# Shaping a minibinder against TraD

TraD is a conjugal transfer protein from Agrobacterium fabrum.

The target sequence, which may cover only part of the protein: MAKSMTSNARKKDTREKIELGGLIVKAGLRYEKRALLLGLLVDGGRRLKGDEEERSRLTAIGAEAFGHDDE

The starting design, an 80-residue minibinder: ELKKIVKEAKKLVKEMKAAGMDEFTADILNDIADGVEDDAKDAKENLELAQKILGPPGKKVRKLLARFARLINRADRLSS

Predicted starting complex, target first:
């Protein structure tokens, strides 16, 4: 029945929103306008294409932010 | 019974938005309330996860969020 599939899709969507929201909060951007948040991601994604150095740089920044949770 | 809880929970989200809660968090809380009739235990678990990951609410919305949480907990108990 489609009801079970719809229920699972809702549960997955909610958890994904929470997890992505957590990244926004950790970045200090919780109260920024949605258009700005999307613009940052689109611009960043464009800069990542074919640029392994930029990808590594941003990954290191993110890893540092995650590491502070232990403190 | 659960419909009354969902209606009140969504009212609290509107009140929290008026008190300065960000639209992103408000959207998540609405989704949690919308899921109560389908699976109240899952809604409670999602609320707990949201509080852990998004961190403590601002002081202006703290009491309203506590009321929201009590509604979700009540729905879970009614569904048990």
């Amino acid at each position: 029945m489609a009801k079970s599939m719809t229920s699972n899709a809702r549960k997955k969507d909610t958890r994904e929103k929470i997890e992505l929201g957590g990244l926004i909060v950790k970045a200090g951007l919780r109260y920024e306008k949605r258009a700005l948040l999307l613009g940052l991601l689109v611009d960043g994604g464009r800069r990542l294409k074919g640029d392994e150095e930029e990808r590594s740089r941003l990954t290191a920044i993110g890893a540092e932010a995650f590491g502070h949770d232990d403190e | 019974e659960l419909k009354k809880i969902v209606k009140e929970a969504k009212k609290l989200v509107k009140e929290m938005k008026a008190a300065g809660m960000d639209e992103f968090t408000a959207d998540i809380l609405n989704d949690i309330a919308d899921g109560v009739e389908d699976d109240a235990k899952d809604a409670k678990e999602n609320l707990e996860l949201a509080q852990k990951i998004l961190g403590p609410p601002g002081k202006k919305v703290r009491k309203l969020l506590a009321r929201f949480a009590r509604l979700i907990n009540r729905a879970d108990r009614l569904s048990s």

The site is mostly helical. TraD's Thr14, Ile18, Gly21, Ile24 and Val25 form a largely nonpolar strip, bordered by the positive charges of Arg10, Lys11, Arg15 and Lys17. Beyond it lie a loop carrying Arg30 and Tyr31, then Arg34 on a helix.

Every structure and outcome here reflects how a prediction model sees the interface, and none is a laboratory measurement. Each candidate is made from, and compared with, the best design so far, called the reference.

## The nonpolar strip and its edges

What do F24D and N46V do to the starting design? Predicted affinity falls sharply, and the binder can no longer be placed reliably. Its Phe24, on helix 2, had covered TraD's Gly21 and Ile24, while its Asn46, on helix 3, had rested against Thr14. A charge on that nonpolar patch is plausibly costly, though either substitution could contribute.

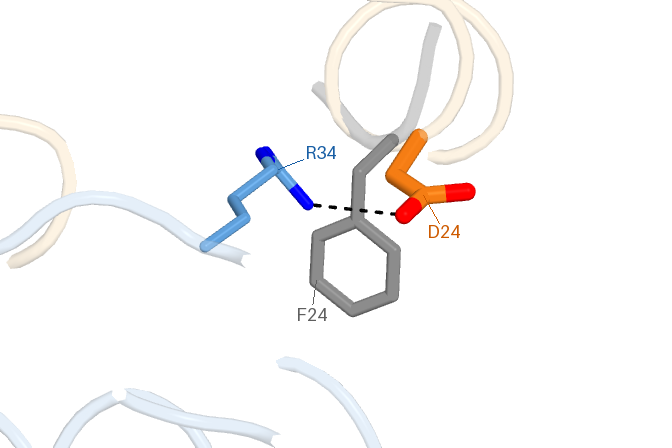
F24D near TraD's Arg34, with the old binder overlaid on the new pose, the old side chain gray, the new one orange and target residues blue. In every panel, a dashed line is a polar contact in that particular model; the text goes by what most predictions agree on, which may be fewer bonds.

How do T25A and I53L fare? The prediction is essentially level, and the reference stays. The binder's Ala25 lacks the hydroxyl of Thr25 and loses the hydrogen bond to TraD's Arg30, while Leu53 keeps contact with TraD's Ile18 and adds Glu19. Gains and losses may cancel.

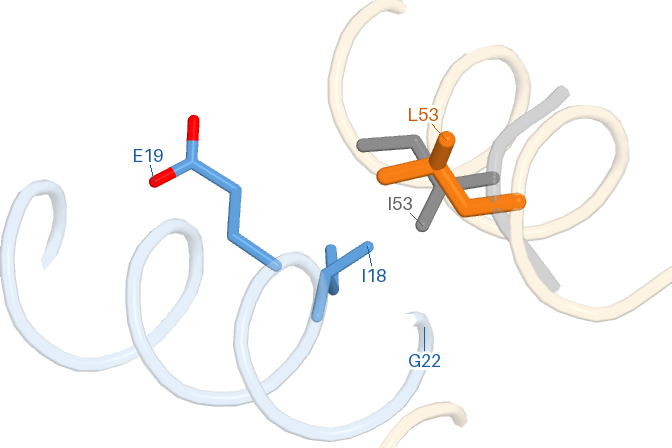
I53L beside TraD's Ile18, Glu19 and Gly22.

What if I53L comes with N46D and L54V? The modelled interface deteriorates, leaving no dependable pose. The binder's Leu54 had lain over TraD's Gly21, with a backbone hydrogen bond to Arg30. Glycine leaves room for a partner's side chain, and valine may be too short to fill it, but the new charge at position 46 is also suspect.

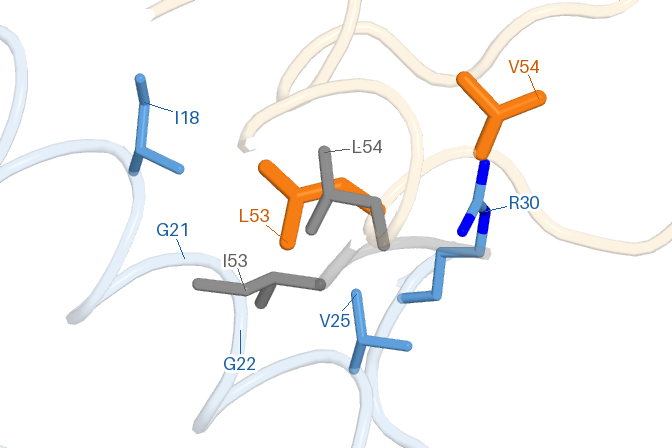
I53L and L54V near TraD's Ile18, Gly21 and Arg30, with the old binder overlaid on the new pose.

Where do G20A, I32E and D39Y leave the design? It comes out behind in the prediction. The binder's Asp39 had formed a salt bridge with TraD's Lys11, whereas Tyr39 turns to Ser7 and Arg10. Binder positions 20 and 32 only graze the target before and after. The lost charge pair could matter, as could replacing a nonpolar isoleucine with an acid.

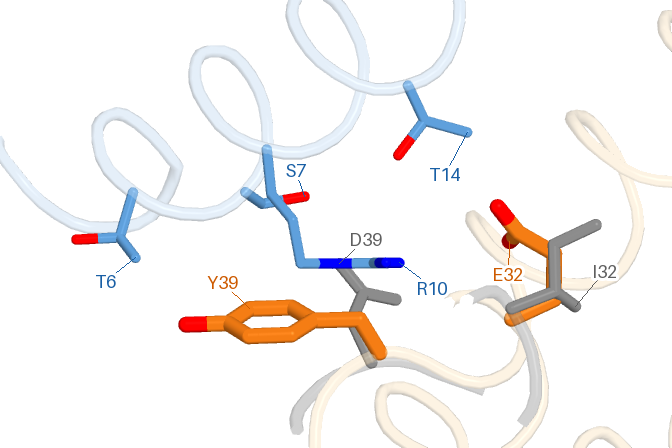
D39Y and I32E near TraD's Ser7, Arg10 and Thr14, with the old binder overlaid on the new pose.

What about D42E with L54N? This is a poorer predicted binder, with an uncertain placement. In the reference, the binder's Asp42 pairs with TraD's Arg15. Glutamate preserves that charge, so putting polar asparagine where leucine had covered TraD's Gly21 seems the likelier problem.

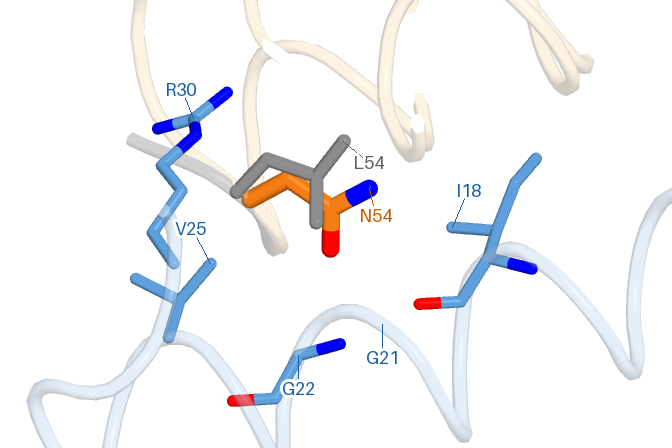
L54N among TraD's Ile18, Gly21, Val25 and Arg30.

## Helix 3 and the loop after it

What does P57E do on its own? The modelled interface improves slightly, and this candidate becomes the reference. The binder's Pro57 had no consistent partner, but Glu57 reaches from its loop to hydrogen-bond with TraD's Tyr31. A carboxylate is a good acceptor for a tyrosine hydroxyl, which may explain the gain.

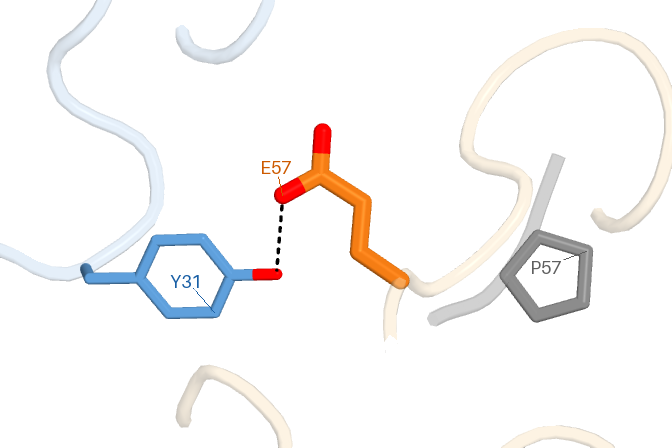
P57E beside TraD's Tyr31.

How does the design respond to D42S and G55K? Predicted affinity rises, and both substitutions are carried forward. The binder's Ser42 stays against TraD's Lys11 but gives up the salt bridge to Arg15, while the binder's Glu45 now pairs with Lys11. Its Lys55 keeps the backbone hydrogen bond that glycine made to TraD's Arg30. With hydrogen bonds also lost elsewhere, the contacts do not readily explain the gain.

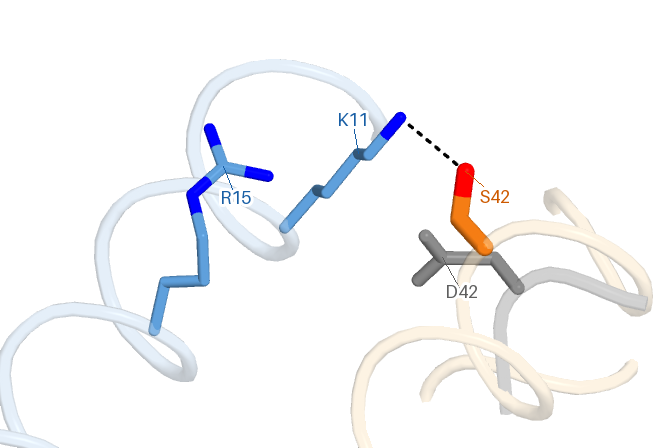
D42S beside TraD's Lys11 and Arg15.

## Along helices 2 and 3

What comes of F24W with N46L? Predicted binding hardly moves, so neither is kept. The binder's Trp24 still covers TraD's Gly21 and Ile24 and adds a hydrogen bond to the Lys17 backbone, but loses Val25 and Arg30, which phenylalanine reaches in the reference. The binder's Leu46 extends from TraD's Thr14 to Lys11, Arg15 and Ile18. One substitution may offset the other.

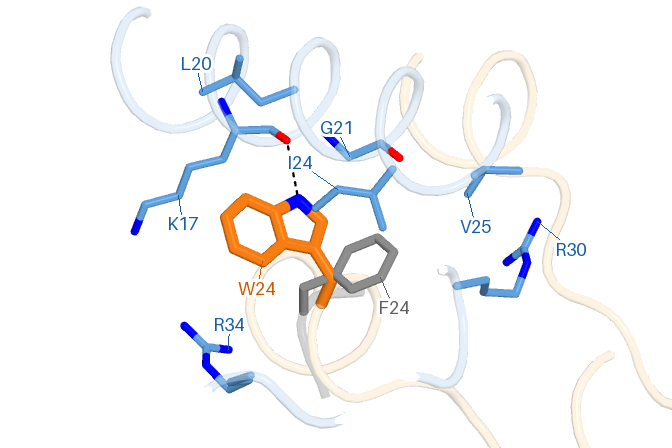
F24W among TraD's Lys17, Gly21, Ile24, Val25 and Arg30.

Does D34E make a difference? The prediction is about the same, and the reference holds. Either acid at binder position 34 only brushes TraD's Arg10. Nearby salt bridges rearrange, with the binder's Asp39 replacing Glu45 as the partner of TraD's Lys11, to no evident advantage.

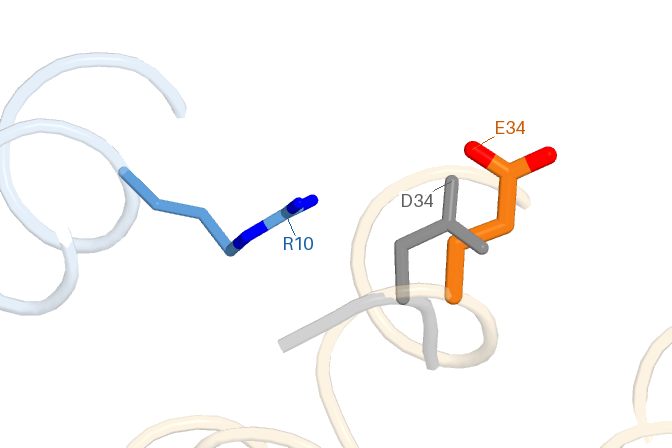
D34E near TraD's Arg10.

What happens with N46D and L54I? The modelled interface deteriorates badly, and no trustworthy pose remains. The contacts at stake are with TraD's Thr14, Gly21 and Arg30. Aspartate may be costly to bury against Thr14, and isoleucine, which branches closer to the backbone than leucine, may fit poorly over Gly21. The effects cannot be separated.

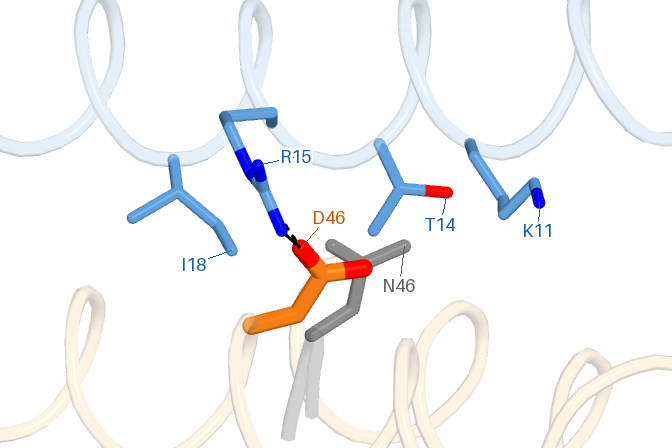
N46D among TraD's Lys11, Thr14, Arg15 and Ile18.

## The loop facing TraD's Arg30

How does P56Q compare? It is predicted to impair binding. Both residues merely skim TraD's Arg30, yet the binder's Glu57 loses its hydrogen bond to Tyr31, and its Phe24 slips off Val25 and Arg30. Proline's rigidity may hold the loop in a useful shape.

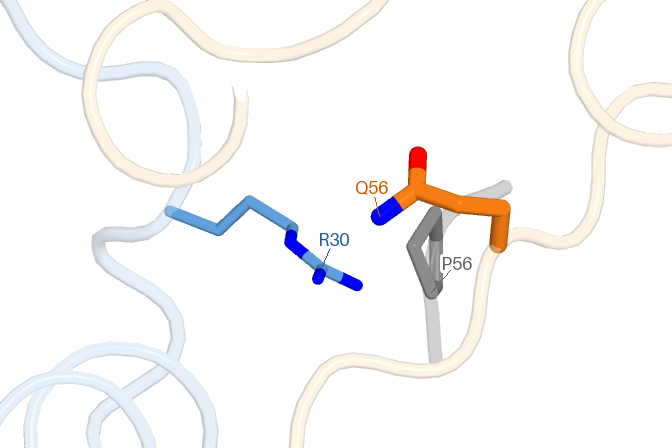
P56Q near TraD's Arg30.

## Around TraD's Ile18 and Ile24

What do N46L and I53L do together? The candidate comes out slightly ahead in the prediction and becomes the reference. The binder's Leu46 spans TraD's Thr14, Arg15 and Ile18, where asparagine met only Thr14, and its Leu53 adds Glu19 to the Ile18 contact. Fuller nonpolar cover around Ile18 is a reasonable explanation, although each substitution appeared earlier in a candidate that made no headway.

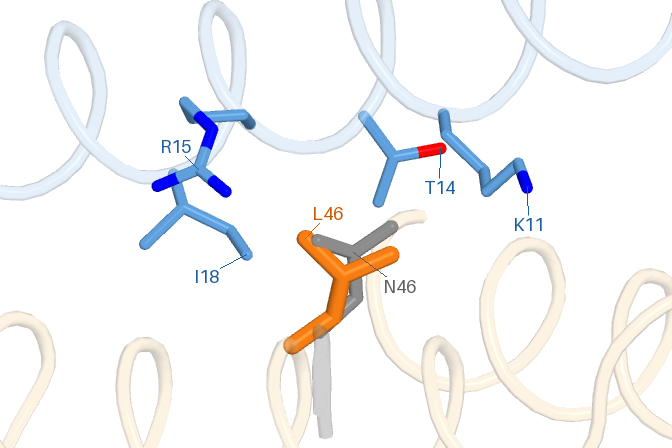
N46L among TraD's Lys11, Thr14, Arg15 and Ile18.

What is the effect of D27Y, L53Y and K55W? Predicted affinity falls steeply. The binder's Tyr27 trades aspartate's salt bridge with TraD's Arg34 for contact with Lys17, and its Phe24 loses TraD's Ile24, Val25 and Arg30. Binder positions 53 and 55 keep their partners. The lost charge pair and the added bulk may together shift helix 2.

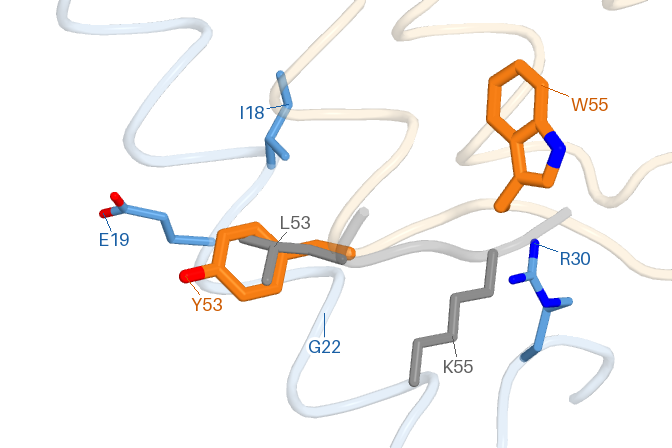
L53Y and K55W near TraD's Ile18, Glu19, Gly22 and Arg30.

And I32H alone? The result is a far poorer predicted binder, without a reliable pose. The binder's Ile32 had only grazed TraD's Thr14, so direct contacts do not explain this. It may support the binder's own packing, which would also fit the setback in the candidate containing I32E.

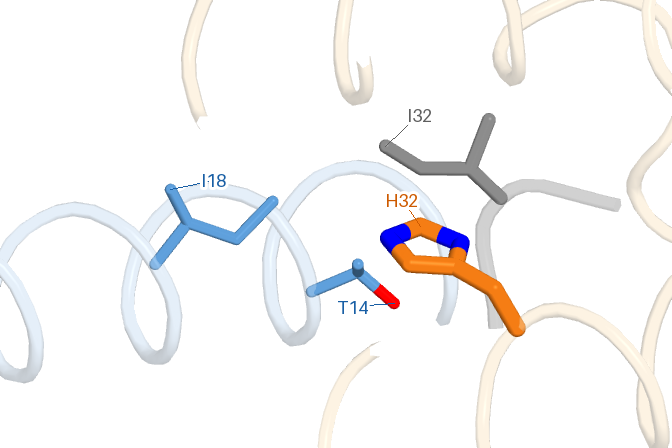
I32H near TraD's Thr14 and Ile18.

How do D27W and A50V turn out? They come out behind in the prediction. The binder's Val50 touches TraD's Ile18 as alanine did, while its Trp27 lies against Lys17 and forfeits the Arg34 salt bridge. The binder's Phe24 loses the same contacts as in the D27Y candidate, suggesting that an aromatic ring at position 27 unsettles this end of the interface.

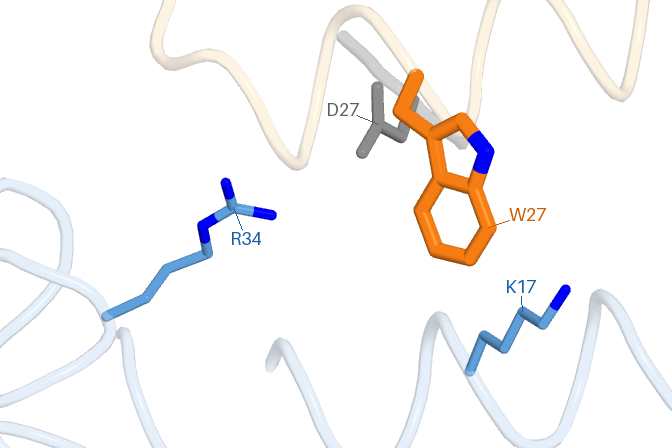
D27W near TraD's Lys17 and Arg34.

What follows from I28D, L46D and L54N? They are predicted to impair binding severely, and the binder's position becomes uncertain. Its Ile28 and Leu46 had both contacted TraD's Ile18, and its Leu54 had covered Gly21. Charged and polar replacements probably pay to shed water there and gain little in return.

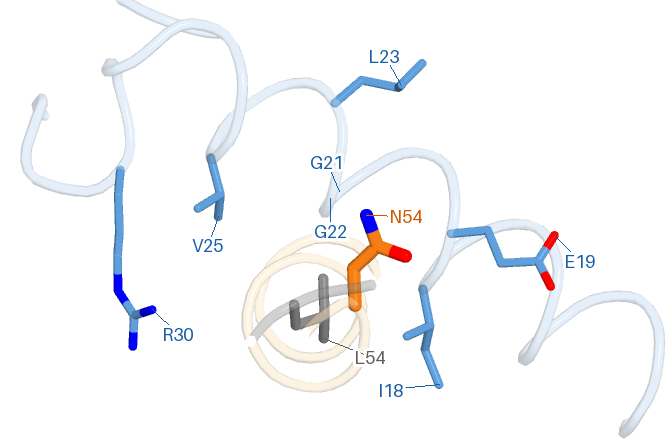
L54N among TraD's Ile18, Gly21, Gly22, Val25 and Arg30.

Where do F24I, N30E and D34E lead? The modelled interface improves a little, and all three are kept. The binder's new Ile24 touches TraD's own Ile24 but lacks phenylalanine's contacts with Gly21, Val25 and Arg30. Binder positions 30 and 34 have no lasting target contact before or after. The contacts do not explain the gain, though glutamate's stronger preference for helices might contribute.

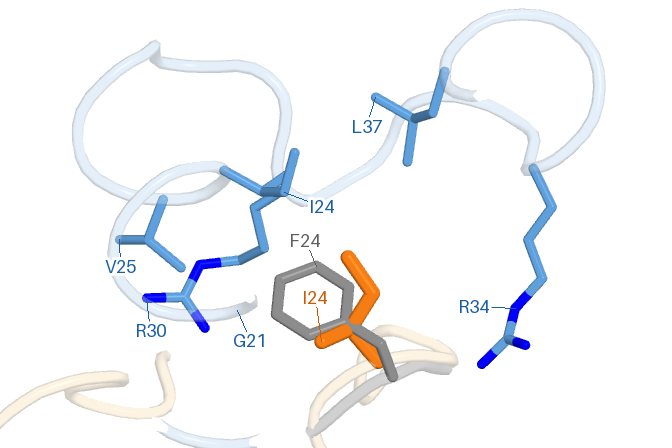
F24I among TraD's Gly21, Ile24, Val25, Arg30 and Leu37.

## The whole interface

That candidate is the best overall, carrying F24I, N30E, D34E, D42S, N46L, I53L, G55K and P57E. It is a far better predicted binder than the starting design, with a moderately confident modelled interface.

Its sequence: ELKKIVKEAKKLVKEMKAAGMDEITADILEDIAEGVEDDAKSAKELLELAQKLLKPEGKKVRKLLARFARLINRADRLSS

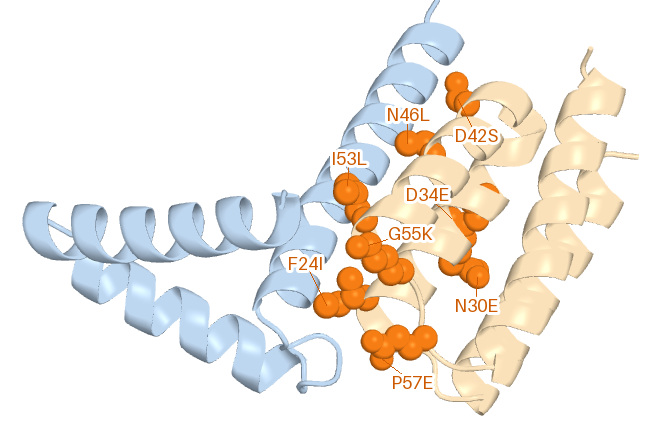
The final complex, with TraD pale blue, the binder pale orange and side chains that differ from the start as orange spheres.

The predictions favor a nonpolar center, with the binder's Ile28, Leu46, Leu49, Ala50 and Leu53 around TraD's Ile18, a hydrophobic side chain at binder position 24, and Leu54 over TraD's Gly21. Every candidate replacing Leu54 loses its reliable pose, although none changes it alone.

At the rim, they favor acids: the binder's Asp22, Glu23, Asp27, Asp31 and Asp39 pair with TraD's arginines and lysines, and Glu57 hydrogen-bonds to TraD's Tyr31. Not every salt bridge is needed, since serine serves at binder position 42.

They also favor keeping the binder's Ile32 and Pro56, despite how little these touch the target. On the less direct evidence of combined substitutions, the things to avoid are acids at binder positions 24, 28 and 46, polar or beta-branched residues at 54, and bulky aromatics at 27.